Fitting a nanobody to the methyltransferase TrmO

How does a binder grip a surface that mixes acids, amides and an exposed tryptophan? This site on tRNA (N6-threonylcarbamoyladenosine(37)-N6)-methyltransferase TrmO spreads them over strands, loops and a short helix. Nonpolar groups generally benefit from burial, while polar ones need partners to replace the water they lose. All structures and binding effects here are model predictions, not experimental findings.

Target sequence: MSISFKAIGTIHTPYFDLNTPHQPLPDAPGDFWIALNPDYASALETLQTFNYIYILYYLDQATPSTEMLTRTPWAPELEIGLFASRSPQRPNPIGLSIVKLKEIQGNELVISGIDAYNGTPLLDIKPYMYFLDSKEDANNGWFDTLPDKEHTMAHALGLSHDHNATQGHENVHKHQHDDHDHDHGHVHNHNHSNHSHEHND

Starting nanobody: QVQLVESGGGLVQPRGSLRLSCAASGFSVKDRTMSWYRQAPGKEREMVSTISSRDGSTNYSDSVKGRFTISRDNAKNTVYLHMNSLKPEDTAVYYCNALLKEERPWGQGTQVTVSS

Folding the sequences together gives this model.
Amino acid sequence: MSISFKAIGTIHTPYFDLNTPHQPLPDAPGDFWIALNPDYASALETLQTFNYIYILYYLDQATPSTEMLTRTPWAPELEIGLFASRSPQRPNPIGLSIVKLKEIQGNELVISGIDAYNGTPLLDIKPYMYFLDSKEDANNGWFDTLPDKEHTMAHALGLSHDHNATQGHENVHKHQHDDHDHDHGHVHNHNHSNHSHEHND
Amino acid sequence: QVQLVESGGGLVQPRGSLRLSCAASGFSVKDRTMSWYRQAPGKEREMVSTISSRDGSTNYSDSVKGRFTISRDNAKNTVYLHMNSLKPEDTAVYYCNALLKEERPWGQGTQVTVSS
Repeated sequence: MSISFKAIGTIHTPYFDLNTPHQPLPDAPGDFWIALNPDYASALETLQTFNYIYILYYLDQATPSTEMLTRTPWAPELEIGLFASRSPQRPNPIGLSIVKLKEIQGNELVISGIDAYNGTPLLDIKPYMYFLDSKEDANNGWFDTLPDKEHTMAHALGLSHDHNATQGHENVHKHQHDDHDHDHGHVHNHNHSNHSHEHND
Repeated sequence: QVQLVESGGGLVQPRGSLRLSCAASGFSVKDRTMSWYRQAPGKEREMVSTISSRDGSTNYSDSVKGRFTISRDNAKNTVYLHMNSLKPEDTAVYYCNALLKEERPWGQGTQVTVSS
């Protein structure tokens, strides 16, 4: 059985080709915004009263996978079920992100960073509702078994590391604002050229 | 002091064309996402097209996509709506808007009438 969806808008990011950078931080530099199809603009009414929203989008550049087991960059020696991962290479490459809603202007929404390519089709928007969606007893499954999970979490969240754990390594990490993969020396730098301008009334 | 003045409407035959103009003063059209709305008698005002201040990209409602084109001329501080293949259903008063905050000015609009 097949089902079809209708794109309701377009996600804009600084990432213009198949070589997306690693997952951007919530405060990643560059413009992240949604242009909603005008037909749906009035559906944004009241959405500005929320500070976080879900967005669902279609990863139309993802290669479909026939494999139901996968390995992630966070745990390359661990084979997991595809649905226990957030890999874009899946039967239906639906992206799901919770983003900060910074501003709405007409049919345009300014949001926090996501790792989608520029031009990614938007499928849906839902408000994040703290009393329903917050799950304080949640865990991270297999991720909680990783020996370096705190380091990996800091990289995924874009937090600065304290490098005193580098243990006698004289070439301490000099990367400001940038993340590393597994190594502390991760570098993530956005030098996008498009002008982003905020207006004051 | 912010003003938007729509012009270019009129009576046109089906399949005809019109170009609407929106002359802006008090701000630069390149600095704001500009939009066209329309309101037919007895209907709510609806957004039909936008041109983004962020990257110049354009968006259209499904009812006008492929027939209407929004553009802007920054030197004249003017936004245009090029309307082709007009249908009686396009009959409405057309307004432009700068998508500013609560102080968004509406112009007087320009009437487009497509006779059957």

Numbering runs sequentially along each chain rather than by an antibody scheme. Initially, binder T33 and S52 hydrogen-bond to target E108, and binder R54 forms a salt bridge with it. Binder R54 and D55 lie against target W33, while binder M47, T50, N59, D62 and L99 cover the area around target P38 and G106. This design begins as the current lead.

Round 1. What does R54→H, in the binder's CDR2, do?

Result: Predicted affinity falls, and the edit is dropped. Arginine touches target W33 and pairs with E108, whereas the histidine variant cannot be placed reliably. Histidine is shorter and mostly neutral, so losing a positive charge with nothing to replace it may be the cost.

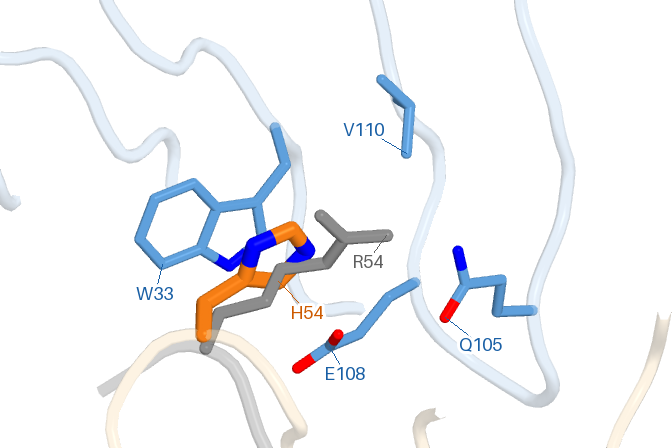
R54→H near target W33 and E108, with the old side chain gray, the new one orange and target residues blue. Throughout, dashed lines are the polar contacts of just the one model drawn; some don't hold up in repeat predictions, and the text doesn't count them.

Round 2. How does S52→Y, also in CDR2, fare?

Result: It brings a large predicted loss and is discarded. Serine hydrogen-bonds to target E108, and with tyrosine no dependable pose emerges. Perhaps the loop, with its other residues as they stand, cannot position the ring to compensate for that bond.

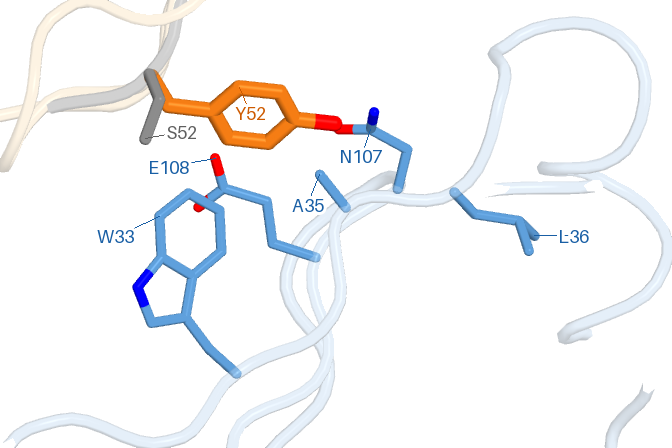
S52→Y laid onto the lead's pose, near target W33, N107 and E108.

Round 3. What follows from R32→K/R54→E/D55→N, spanning CDR1 and CDR2?

Result: The modelled interaction gets much weaker, so the current lead stands. Binder R32 has no lasting contact beforehand, R54 and D55 both touch target W33, and the variant's placement is uncertain. Putting an acid where arginine pairs with target E108 plausibly causes repulsion, but the three effects cannot be separated.

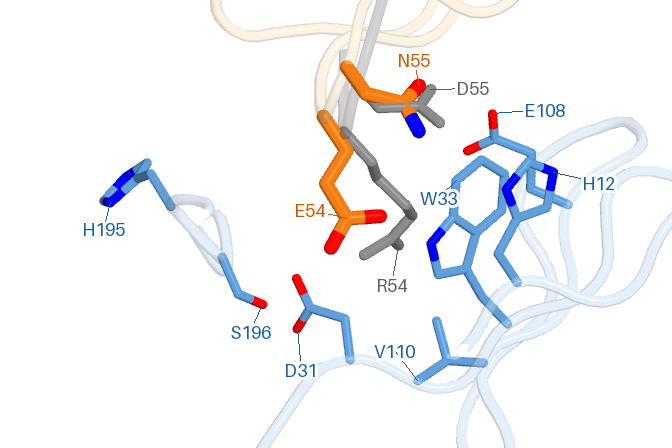
R54→E/D55→N laid onto the lead's pose, near target D31, W33 and E108.

Round 4. What happens with L99→N in CDR3?

Result: Predicted affinity rises, and this becomes the current lead. Leucine touches only target G106, while asparagine rests against both Q105 and G106. A compact, neutral amide probably suits this polar turn better than a hydrocarbon does.

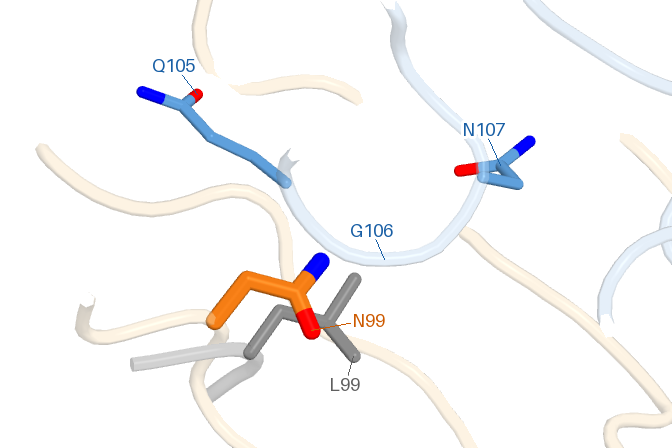
L99→N beside target Q105, G106 and N107.

Round 5. How does the current lead respond to D55→Y in CDR2?

Result: The edit is computed to be strongly unfavorable and is left behind. Aspartate lies against target W33. Although tyrosine could in principle stack on tryptophan, the variant has no trustworthy pose, so the contacts cannot show whether added bulk or lost charge matters.

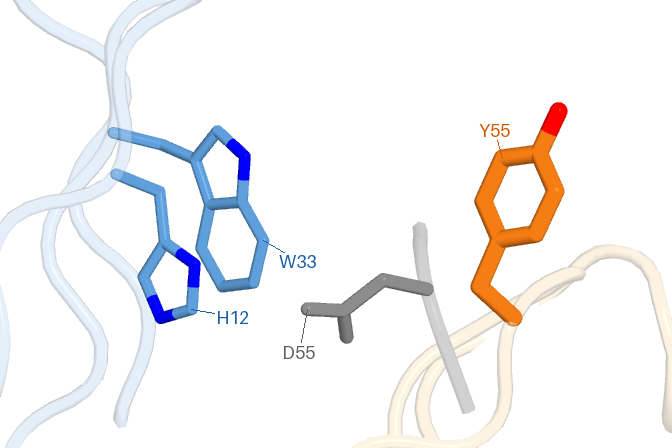
D55→Y laid onto the lead's pose, near target H12 and W33.

Round 6. What does N99→D, exchanging the CDR3 amide for an acid, do?

Result: Predicted affinity falls sharply, and N99 stays. Aspartate still touches target Q105 and trades packing against G106 for a hydrogen bond to its backbone; binder D62 also gains one to target N37. These bonds do not explain the loss. Partly burying a negative charge on an already acidic face may outweigh them.

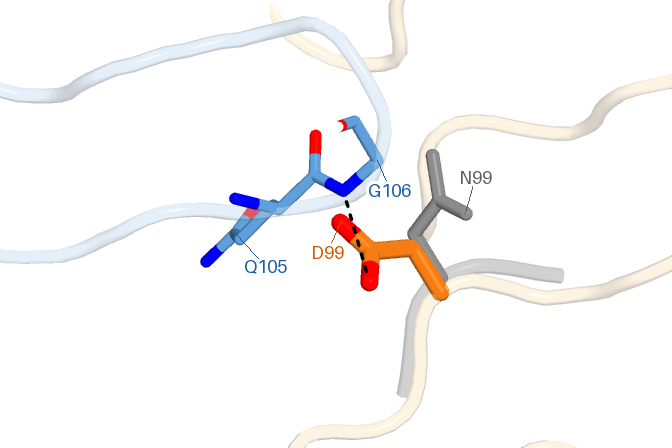
N99→D beside target Q105 and G106.

Round 7. With binder N99 in place, what comes of S52→Y?

Result: A large predicted loss follows again, and serine is retained. The edit removes the serine that bonds to target E108 and leaves the pose unresolved. The CDR3 change evidently does not help CDR2 accept tyrosine.

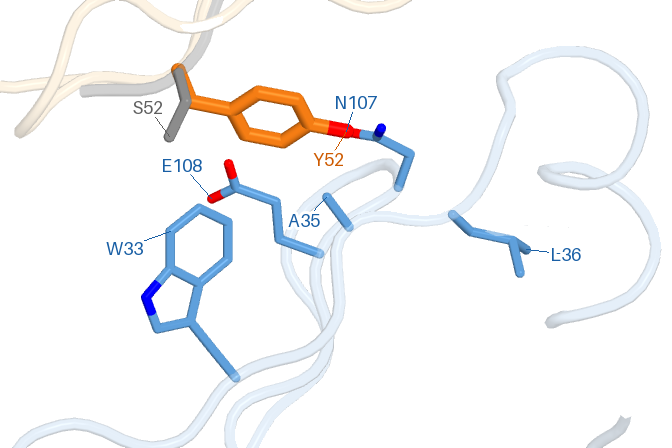
S52→Y laid onto the lead's pose, near target A35, L36 and E108.

Round 8. How does M34→T/T58→A/N99→F, with an edit in each CDR, fare?

Result: The modelled interaction gets weaker, and none is kept. Binder positions 34 and 58 have no persistent target contact before or after, while phenylalanine loses asparagine's hold on target Q105 and G106. Binder T50 gains a hydrogen bond to target N107, but binder R54 loses one to target Q105. Phenylalanine is a plausible cause, though it is not tested alone.

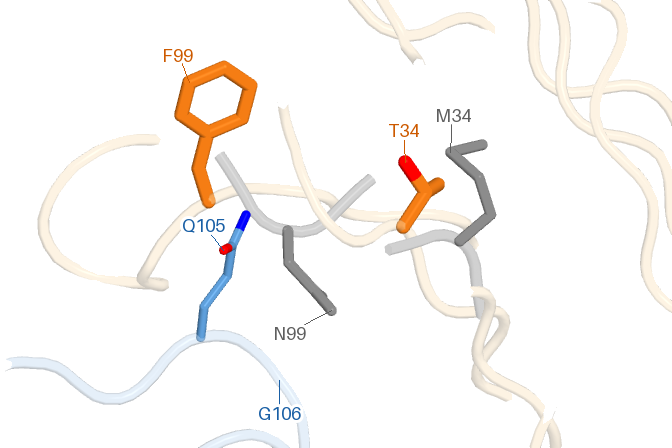
N99→F/M34→T with target Q105 and G106.

Round 9. What happens with the consecutive CDR2 edits S52→Y/S53→R/R54→H?

Result: The combination is computed to be favorable and becomes the current lead. In place of serine's bond to target E108, Y52 nestles against target W33, A35, N107 and E108, hydrogen-bonding to N107 and the L36 backbone. Binder position 53, previously without a stable contact, now forms salt bridges with target E103 and E108 and touches Q105. Binder H54 gives up arginine's salt bridge and its bond to target Q105, but stays against W33 and hydrogen-bonds to E108. Binder T33 and T50 gain hydrogen bonds to target Q105 and N107, respectively.

Both S52→Y and R54→H bring predicted losses alone. A reasonable inference is that R53 takes over the charge pairing and lets the rings settle, although no variant isolates its contribution.

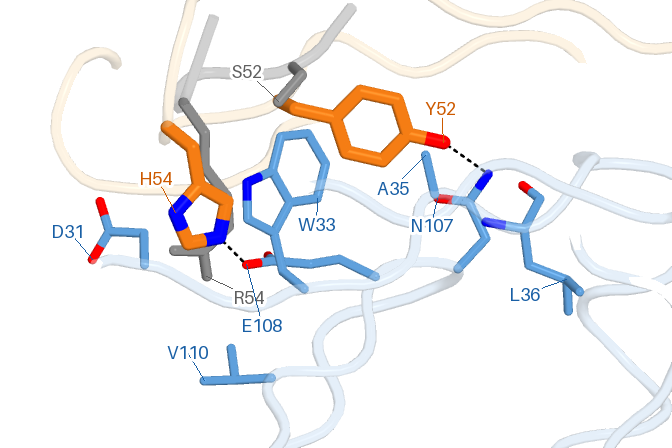
S52→Y/R54→H among target W33, A35, L36, N107 and E108.

Round 10. What is the effect of R32→S in CDR1?

Result: Predicted affinity falls steeply, so R32 remains. Arginine only grazes target Q105, yet the serine variant has no reliable placement. So slight a contact does not explain the loss; arginine may support the loop's shape or help attract the acidic surface.

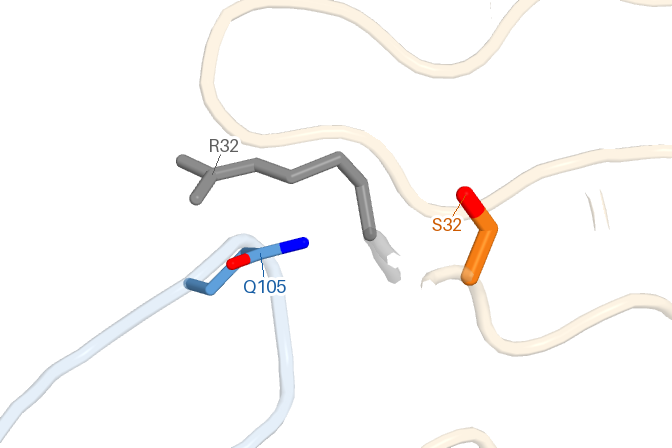
R32→S near target Q105.

Round 11. What does N59→S, at the end of CDR2, do?

Result: It gives a predicted gain and joins the current lead. Serine keeps the contact with target P38 but loses asparagine's hydrogen bond to the target L36 backbone, and binder Y52 loses its bond there too. The contacts offer no clear reason for the gain, though a smaller residue might relieve crowding.

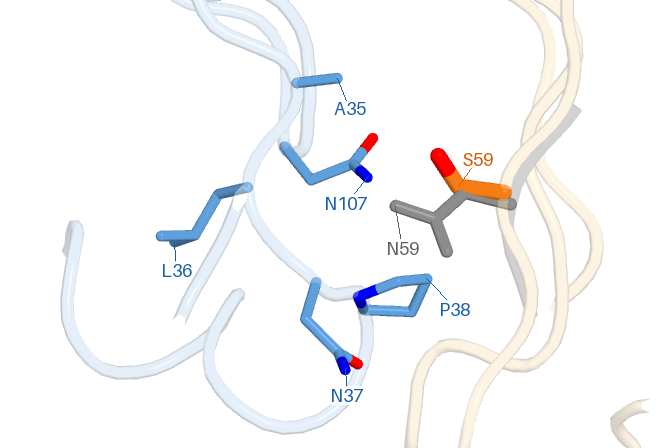
N59→S beside target L36, N37 and P38.

Round 12. How does R104→K in CDR3 fare?

Result: Predicted affinity is essentially unchanged, and the current lead keeps R104. Neither side chain steadily engages the target and both are positive, which probably explains the indifference.

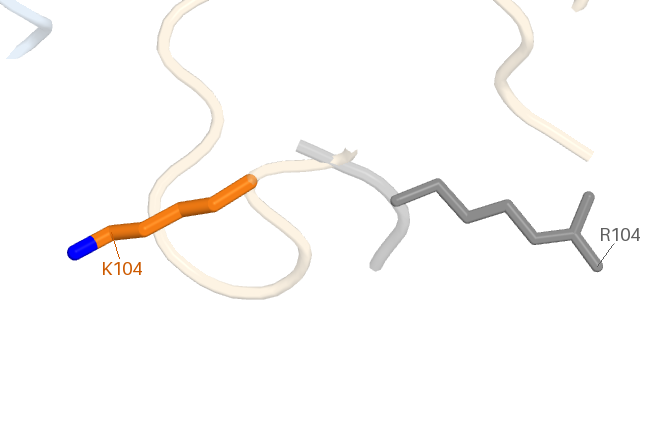
R104→K with the old binder laid onto the new pose and no target residue close enough to draw.

Round 13. What comes of R32→Y/M34→T/R104→K, across CDR1 and CDR3?

Result: The set is computed to be strongly unfavorable and is dropped. Tyrosine, like arginine, only brushes target Q105, and the other edited positions make no lasting contact. Binder N99 gains hydrogen bonds to target E108 and the Q105 backbone. However, binder T33 loses its backbone bond to target Q105, and binder H54 and D62 lose packing against target E108 and D39, respectively. This suggests a shift that spreads across the interface.

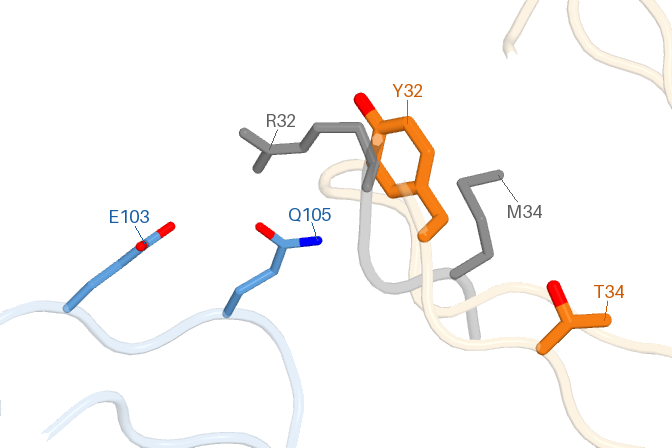
R32→Y/M34→T with target E103 and Q105.

Round 14. What does the binder edit R32→Y do alone?

Result: The modelled interaction gets much weaker, and arginine stays. Tyrosine makes fuller contact with target Q105, but binder T33 again loses its backbone bond to that residue. This edit thus suffices for a large predicted loss, possibly by disturbing the neighboring CDR1 backbone.

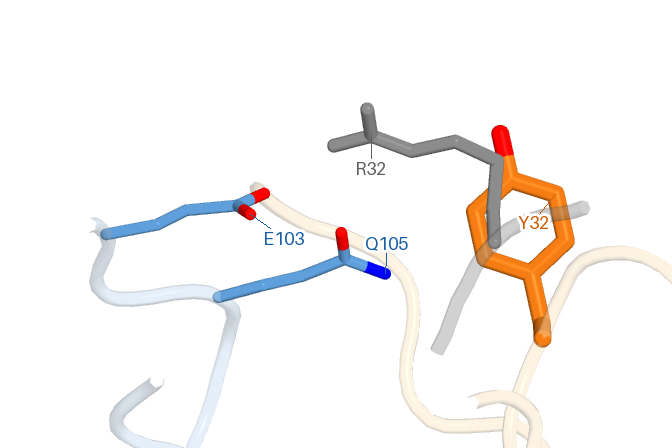
R32→Y near target E103 and Q105.

Round 15. What happens with R32→Y/L100→N/R104→K, which adds two CDR3 edits to that tyrosine?

Result: There is a large predicted loss, leaving the current lead in place. Binder L100 and R104 have no stable target contacts to lose, R32 only skims target Q105, and the variant's pose is uncertain. The added edits apparently fail to offset the change at position 32.

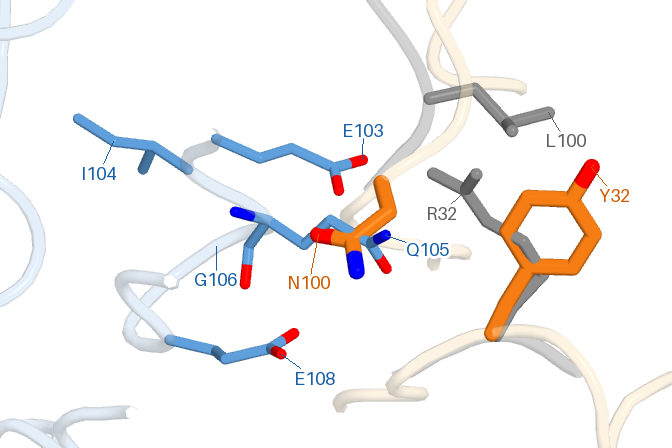
R32→Y/L100→N laid onto the lead's pose, near target E103, Q105 and G106.

Round 16. How does R32→K/S35→A/Y52→K, in CDR1 and CDR2, fare?

Result: Predicted affinity falls greatly, and the edits are rejected. In the current lead, binder R32 and S35 lightly touch target Q105 and N107, while binder Y52 packs broadly between target W33 and N107. The variant cannot be placed with confidence. Losing the ring is a likely contributor, but either accompanying edit could also matter.

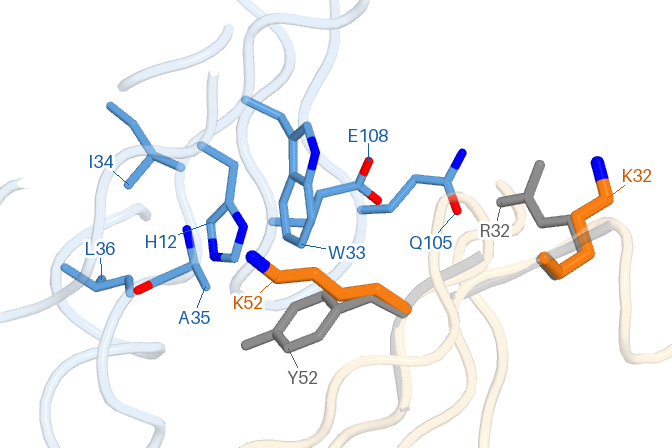
Y52→K/R32→K laid onto the lead's pose, near target W33, A35, Q105 and E108.

The best design is the one from round 11, carrying S52→Y/S53→R/R54→H/N59→S/L99→N. It shows a large predicted gain over the start, and its interface is modelled with confidence.

Final nanobody: QVQLVESGGGLVQPRGSLRLSCAASGFSVKDRTMSWYRQAPGKEREMVSTIYRHDGSTSYSDSVKGRFTISRDNAKNTVYLHMNSLKPEDTAVYYCNANLKEERPWGQGTQVTVSS

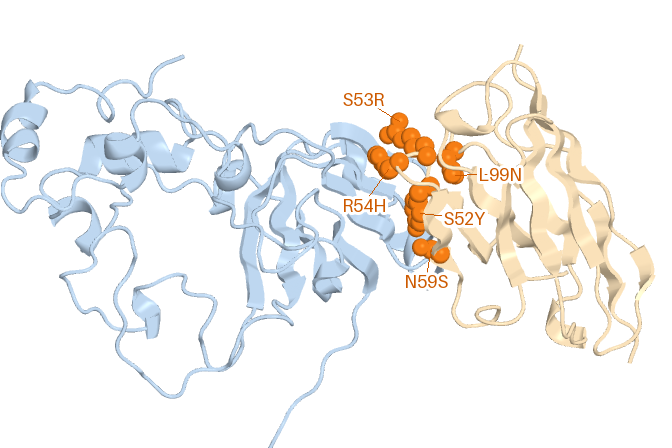
The whole final complex, with the target pale blue, the binder pale orange and side chains that differ from the start as orange spheres.

The predictions favor a binder whose CDR2 answers the target's acids and tryptophan together: tyrosine at 52 against target W33 and N107, arginine at 53 paired with target E103 and E108, and histidine at 54 against target W33 and E108. The evidence supports these as a set. Around them, the predictions prefer a small serine at 59 beside target P38 and a neutral amide at 99 beside target Q105 and G106. Binder T33, M47, T50 and D62 also carry the modelled interface, although alternatives there are untested.

The predictions also favor keeping binder R32, despite its faint contact, and D55 rather than tyrosine. They argue against an acid at 99, against removing the positive charge from CDR2, and against introducing Y52 or H54 alone. Extra hydrogen bonds are, by themselves, a poor guide to predicted affinity at this site.